User: What chemical problem does this site on MoaD, a bacterial molybdenum cofactor biosynthesis protein, pose for a 92-residue minibinder?

The target: MSVIVRIPTALRKITADQDRVPADGASLSQCIASLETSYPGLKERLCDEAGEIRRFVNVYVNGEDVRFLQGLATPLNDGDEVSIVPAVAGGRTAWP

The starting binder: GFEEEYRRYRGVFEILREVLREVKRTGDIELLLFVLEPFSLREMRRIARVERRAGIGDEFLDIFFRFLEENPELFRDRERFAREFLRYFRAQ

The two are predicted to dock like this:
Amino acid sequence: MSVIVRIPTALRKITADQDRVPADGASLSQCIASLETSYPGLKERLCDEAGEIRRFVNVYVNGEDVRFLQGLATPLNDGDEVSIVPAVAGGRTAWP
Amino acid sequence: GFEEEYRRYRGVFEILREVLREVKRTGDIELLLFVLEPFSLREMRRIARVERRAGIGDEFLDIFFRFLEENPELFRDRERFAREFLRYFRAQ
Repeated sequence: MSVIVRIPTALRKITADQDRVPADGASLSQCIASLETSYPGLKERLCDEAGEIRRFVNVYVNGEDVRFLQGLATPLNDGDEVSIVPAVAGGRTAWP
Repeated sequence: GFEEEYRRYRGVFEILREVLREVKRTGDIELLLFVLEPFSLREMRRIARVERRAGIGDEFLDIFFRFLEENPELFRDRERFAREFLRYFRAQ
């Protein structure tokens, strides 16, 4: 599966100033592994040492927060858009 | 109203507090830069007012917002802001 990953400004030093990068994977976890291969150091910014998505990181697949999907096991399809966003920016995504 | 603003920013206070603990422990200012990314100086000043009025009383939040209020122009250079804040934070 080929997807586009949107990179927040603070992480673009790792992605050579790219705000969108391609990645591969049938799941979010595979997508993150693909990103780490291409941009070493990126996974440690997204995941803790237990391999879980950090509390202060939100990940969206096609605009939906993966914590309301299957987390790291969330399946991905060709052309999906994965967005990495600071959790504090979730004001428009605040759940009632 | 104040209650609406507090509710809006409660998540920011929770996350920022956790981040500040990590930054103090590790010196990782990139984590601070990451969570501050979505906020303008204007919005950060608004958040600082809400924290002060709410009387949250968290030591690390108080240190952070005091530094911001004393040095608002540093926020124009986020990397310098974060480095200077870490120095200030360690001196507290």

Expert: The binder must cover a nonpolar patch, including the target's Pro8, Phe56, Pro86 and Val88, while accommodating its charged neighbors Lys13, Arg45 and Arg55. All structures and outcomes here are computed rather than measured.

User: The first design changes the binder's Val12 to Glu, Glu18 to Gln and Asp28 to Glu. The originals touch the target's Val88, Arg55 and Arg45, respectively, the last two through salt bridges. What happens?

Expert: It underperforms the starting design in silico and yields no reliable pose. A charge against Val88 or the loss of an ion pair could be responsible.

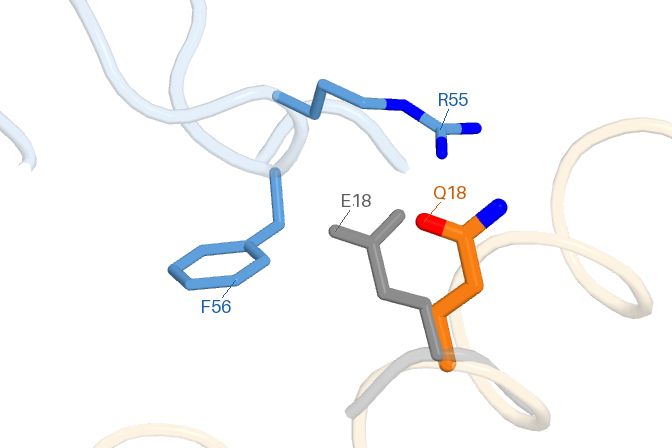
Glu18 to Gln, overlaid on the starting pose near Arg55 and Phe56, with the old side chain gray, the new one orange and target residues blue. The close-ups each come from a single predicted structure, whose polar contacts are dashed; only those that persist from model to model count as bonds in the text.

User: Binder Glu37, in helix 2, hydrogen-bonds to the target's Thr9 and the backbone of Thr9 and Ala10. Binder Pro38, in the following loop, rests on target Pro86, Val88 and Ala89. What about Glu37 to Trp with Pro38 to Tyr?

Expert: The pair is predicted to destabilize the complex, leaving the pose uncertain. Tryptophan cannot accept hydrogen bonds as a carboxylate does, and both rings may be too bulky.

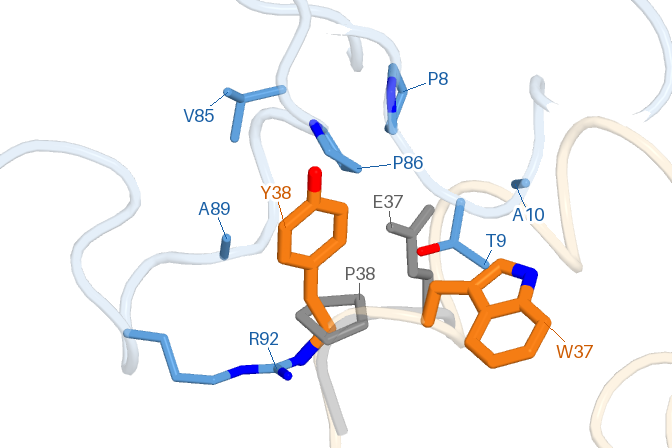
Glu37 to Trp and Pro38 to Tyr near the target's Thr9, Ala10 and Pro86.

User: And Ile15 to Ala, Glu18 to Asp and Pro38 to Arg? Ile15, in helix 1, contacts the target's Phe56 and Val88.

Expert: This design is inferior by the score, with no dependable placement. Trimming Ile15 and adding charge at position 38 may both erode the nonpolar contact.

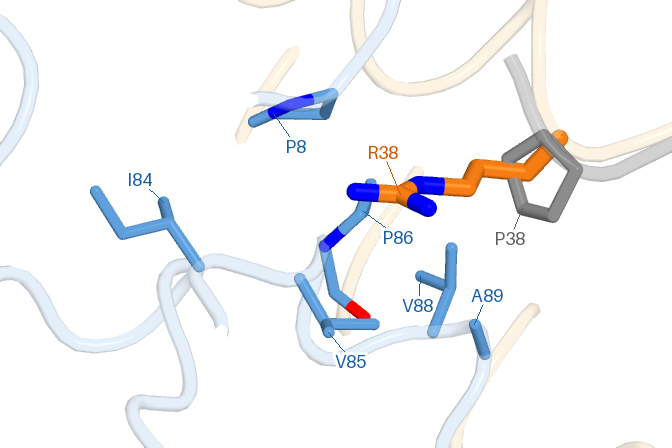
Pro38 to Arg, overlaid on the starting pose near target Pro86, Val88 and Ala89.

User: Binder Phe34, in helix 2, nestles among the target's Pro8, Ala10, Leu11, Val57, Val85 and Pro86. Binder Glu79, in helix 6, pairs with target Lys13. How do Glu18 to Trp, Phe34 to Val and Glu79 to Tyr fare?

Expert: They are expected to reduce affinity, and no clear pose emerges. Valine probably underfills the pocket, but two salt-bridging acids disappear as well.

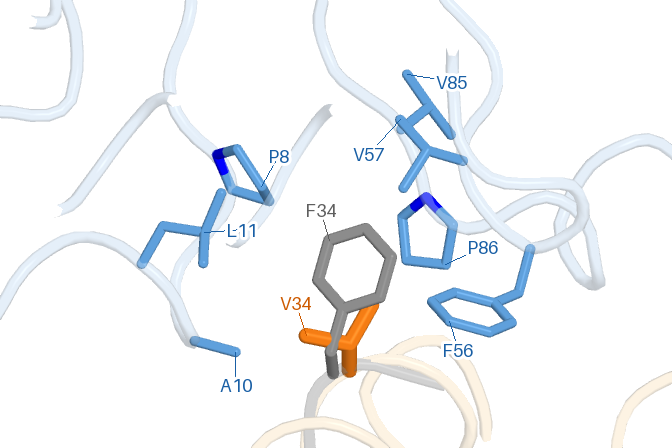
Phe34 to Val, overlaid on the starting pose among target Pro8, Leu11 and Val57.

User: What about Glu18 to Ala, Pro38 to Gly and Phe39 to His? Phe39 is a loop residue lying against the target's Val88.

Expert: The prediction is diminished binding, without a settled pose. Glycine may loosen the loop, while histidine offers Val88 a more polar partner.

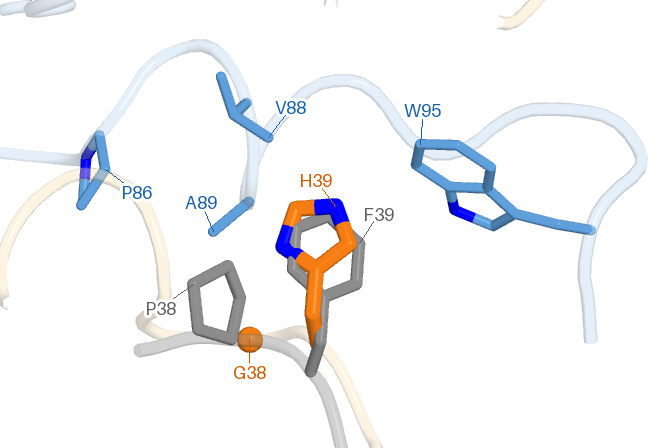
Pro38 to Gly and Phe39 to His near target Pro86, Val88 and Ala89.

User: Suppose the only mutation is Phe34 to His, in that nonpolar pocket.

Expert: That underperforms in silico and cannot be placed with confidence. The pocket probably disfavors a smaller ring whose nitrogens need hydrogen-bond partners.

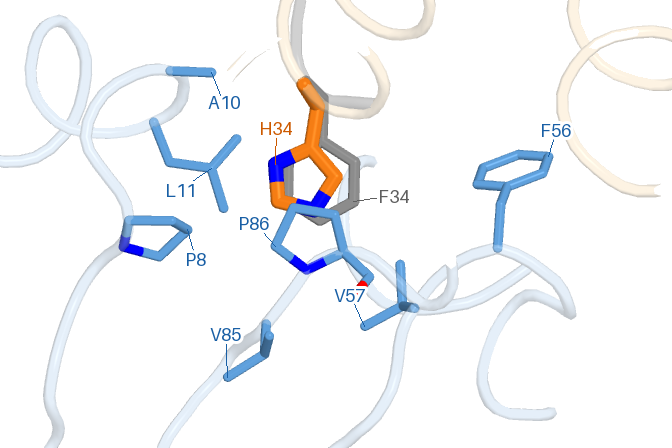
Phe34 to His, overlaid on the starting pose among target Pro8, Leu11 and Val57.

User: Binder Leu31, in helix 2, leans on the target's Phe56. What follows from Leu31 to Glu, Pro38 to Asp and Glu79 to Arg?

Expert: Together they are predicted to destabilize the complex, whose geometry is unresolved. Two acids would face nonpolar surface, and Arg79 could repel the target's Lys13.

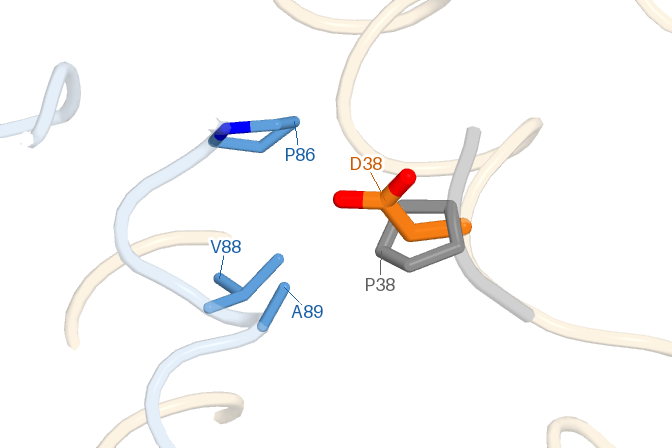
Pro38 to Asp, overlaid on the starting pose near target Pro86 and Val88.

User: And Ile15 to Gln with Phe34 to Tyr, at the Phe56 contact and the pocket?

Expert: By the score it is inferior, again lacking a trustworthy pose. Each mutation adds a polar group that may be costly to bury.

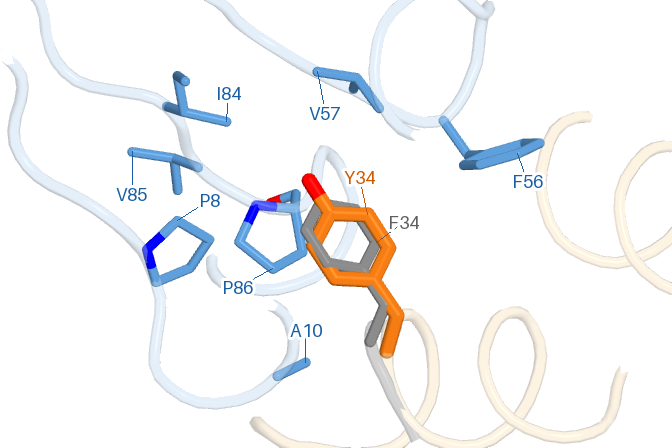
Phe34 to Tyr near target Pro8, Val57 and Ile84.

User: In helix 1, Gly11 has no consistent contact, while Glu18 pairs with the target's Arg55. What about Gly11 to Arg with Glu18 to Asp?

Expert: This is expected to enhance affinity and becomes the incumbent. Arg11 hydrogen-bonds to the target's backbone at Ala87 and Gly90, Asp18 trades Arg55 for Phe56, and Ile15 gains target Ala87. Replacing glycine may also steady the helix, though neither mutation is tested alone.

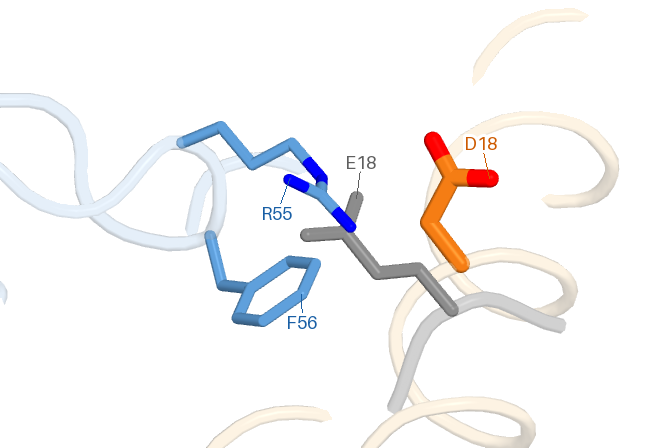
Glu18 to Asp beside target Arg55 and Phe56.

User: On that incumbent, what does Glu37 to Lys do? The glutamate bonds to the target's Thr9 and Ala10.

Expert: It is predicted to diminish binding sharply, and no credible pose remains. Backbone NH groups need an acceptor, which lysine's side chain cannot supply.

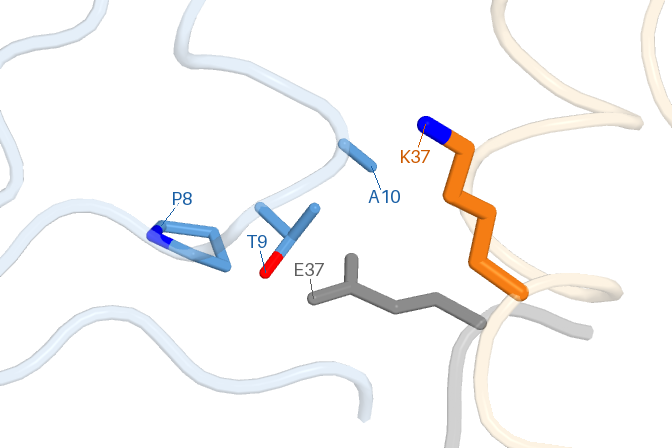
Glu37 to Lys beside target Pro8, Thr9 and Ala10.

User: Binder Glu22, in helix 1, pairs with target Arg54. How about Glu22 to Asp, Leu31 to Lys and Phe34 to Tyr, the last two at the Phe56 contact and the pocket?

Expert: The design is far inferior by the score, with an indeterminate pose. Added polarity at the nonpolar contacts is a plausible cause, though the shorter acid could contribute.

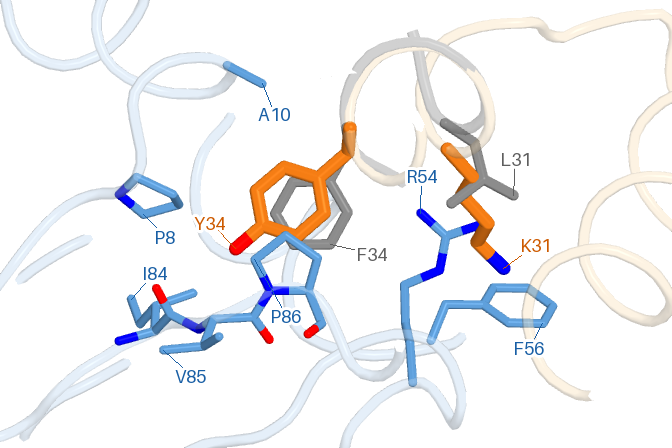
Phe34 to Tyr and Leu31 to Lys, overlaid on the incumbent's pose near target Pro8, Phe56 and Pro86.

User: Binder Glu30, in helix 2, forms a salt bridge with target Lys13. What if Glu22 to Met accompanies Glu30 to Trp?

Expert: Predicted affinity is about unchanged, so the incumbent stays. Met22 meets the target's Phe56, and Trp30 its Leu11, Arg45 and Phe56. The new packing may offset the lost salt bridges.

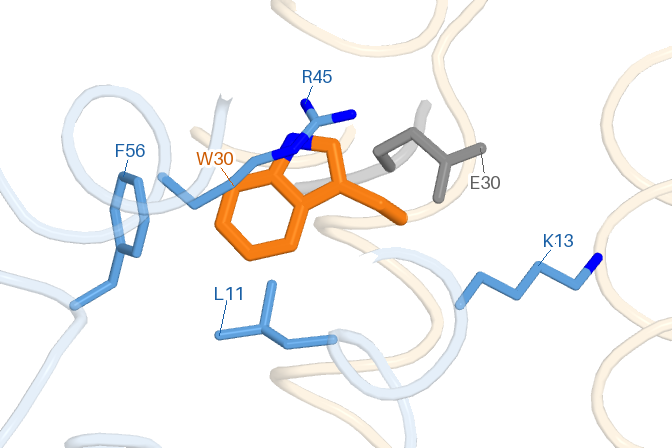
Glu30 to Trp among target Leu11, Lys13, Arg45 and Phe56.

User: And Glu30 to Leu alone, at that Lys13 contact?

Expert: It is predicted to stabilize the complex greatly, making it the incumbent. Leu30 settles against the target's Ile14, while Leu31 gains target Arg45 and Phe34 gains Phe56, though a few other contacts lapse. Nonpolar packing seems worth more here than the ion pair.

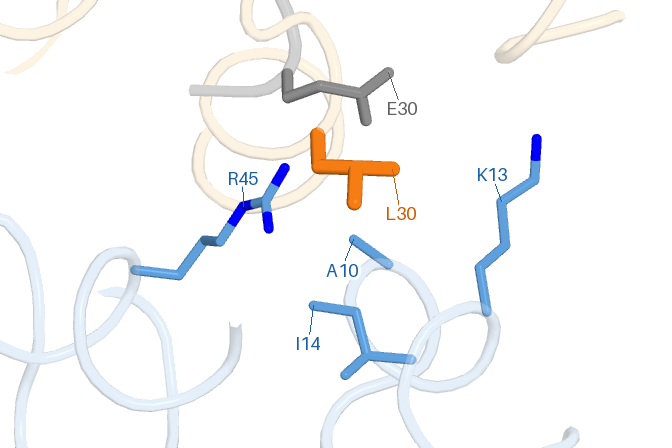
Glu30 to Leu near target Lys13, Ile14 and Arg45.

User: What about Phe39 to Leu, against the target's Val88?

Expert: The two designs are comparable by the score, and the incumbent stands. Leucine keeps the Val88 contact, suggesting that a ring is unnecessary.

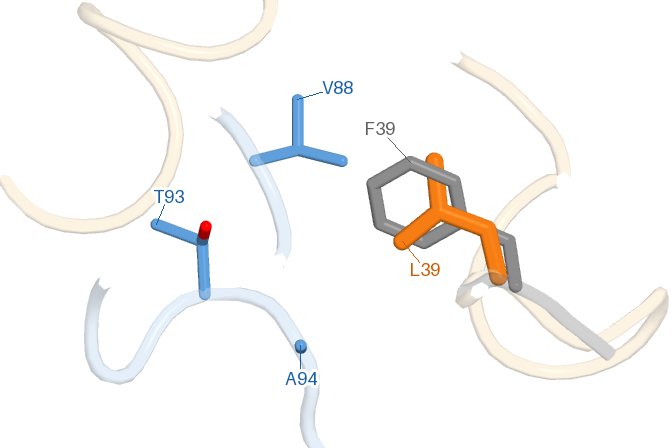
Phe39 to Leu near target Val88 and Ala94.

User: And Leu30 to Ile, where leucine touches target Ile14?

Expert: It performs about equally in silico and is not adopted. Ile30 contacts the target's Arg45 instead, so aliphatic character may matter more than the exact partner.

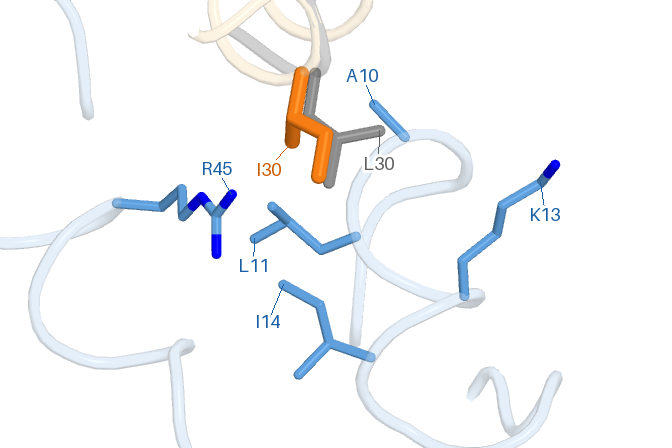
Leu30 to Ile near target Ile14 and Arg45.

User: Binder Arg10, in helix 1, has no lasting contact, and Leu33, in helix 2, only grazes target Ala10. What about Arg10 to Ala, Leu33 to Ala and Phe39 to Leu, beside Val88?

Expert: This design outperforms the incumbent in silico and replaces it. The mutated positions keep their contacts unchanged. Ile15 regains target Ala87, and Phe34 swaps Phe56 for Leu11. Leu39 alone is neutral, which points to the alanines or the combination, but the contacts offer no clear explanation.

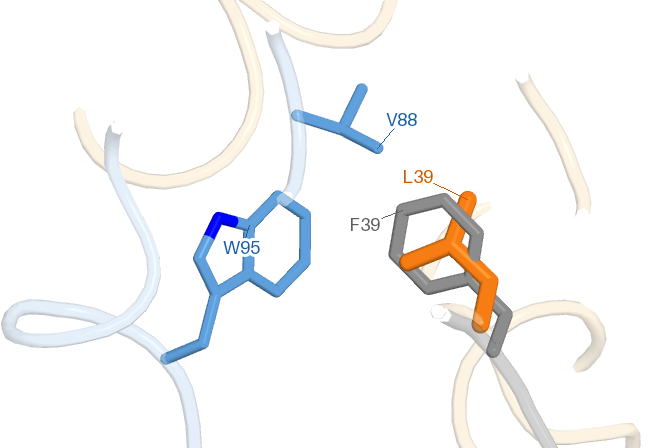
Phe39 to Leu near target Val88 and Trp95.

User: Binder Tyr9, in helix 1, has no regular target partner. What does Tyr9 to Phe do?

Expert: Expected affinity hardly moves, and the incumbent remains. Phe9 also lacks a partner, so the hydroxyl appears dispensable.

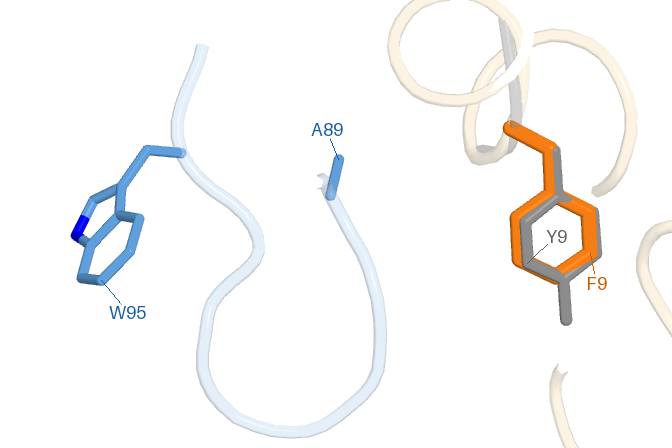
Tyr9 to Phe, shown with target Ala89 and Trp95.

User: And Leu30 to Pro, at the contact with target Ile14?

Expert: That is predicted to destabilize the complex severely. The pose shifts, Pro30 only brushes the target's Arg45, and Val12 and Ile15 lose Val88 and Phe56, respectively. Proline lacks a backbone NH and may distort helix 2.

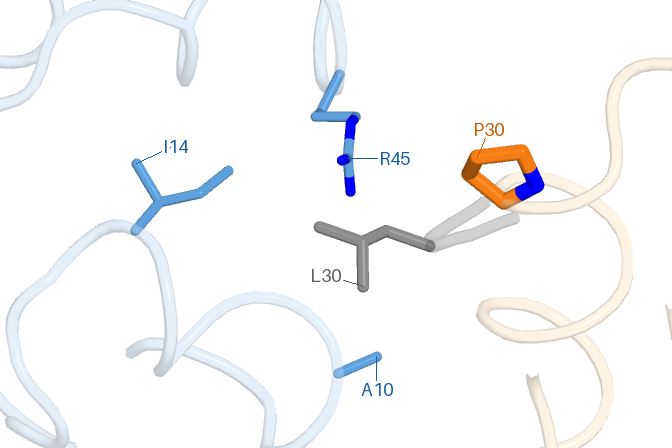
Leu30 to Pro near target Ala10, Ile14 and Arg45.

User: Which design is best overall?

Expert: The one carrying Arg10 to Ala, Gly11 to Arg, Glu18 to Asp, Glu30 to Leu, Leu33 to Ala and Phe39 to Leu. It is far superior to the start by the score, with a confidently predicted interface.

Its sequence: GFEEEYRRYARVFEILRDVLREVKRTGDILLLAFVLEPLSLREMRRIARVERRAGIGDEFLDIFFRFLEENPELFRDRERFAREFLRYFRAQ

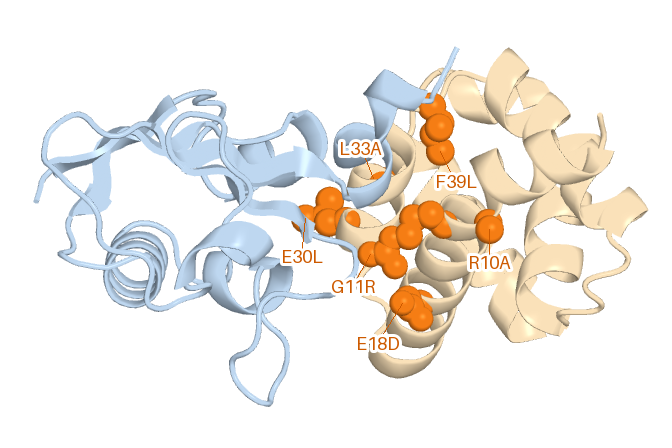
The final complex, with the target pale blue, the binder pale orange and mutated side chains as orange spheres.

User: So what does this target want from a binder?

Expert: The predictions favor a nonpolar center: Phe34 in the pocket by the target's Pro8 and Val57, and leucine or isoleucine at binder position 30. The best design also covers target Phe56 with Ile15, Val19, Leu31 and Val35, and target Val88 with Val12, Ile15, Pro38 and Leu39, where phenylalanine serves similarly.

At the rim, they favor an acceptor, Glu37, facing the target's Thr9 and Ala10. Binder Asp18, Glu22, Asp28 and Glu79 pair with target Arg55, Arg54, Arg45 and Lys13, respectively, although their individual worth is untested. Arg11's backbone hydrogen bonds do not persist in the final model, so its role is uncertain.

The clearest things to avoid are histidine at 34, lysine at 37 and proline at 30. Polar replacements at 12, 15, 31 and 38 also look unfavorable, but that evidence comes only from combined mutations.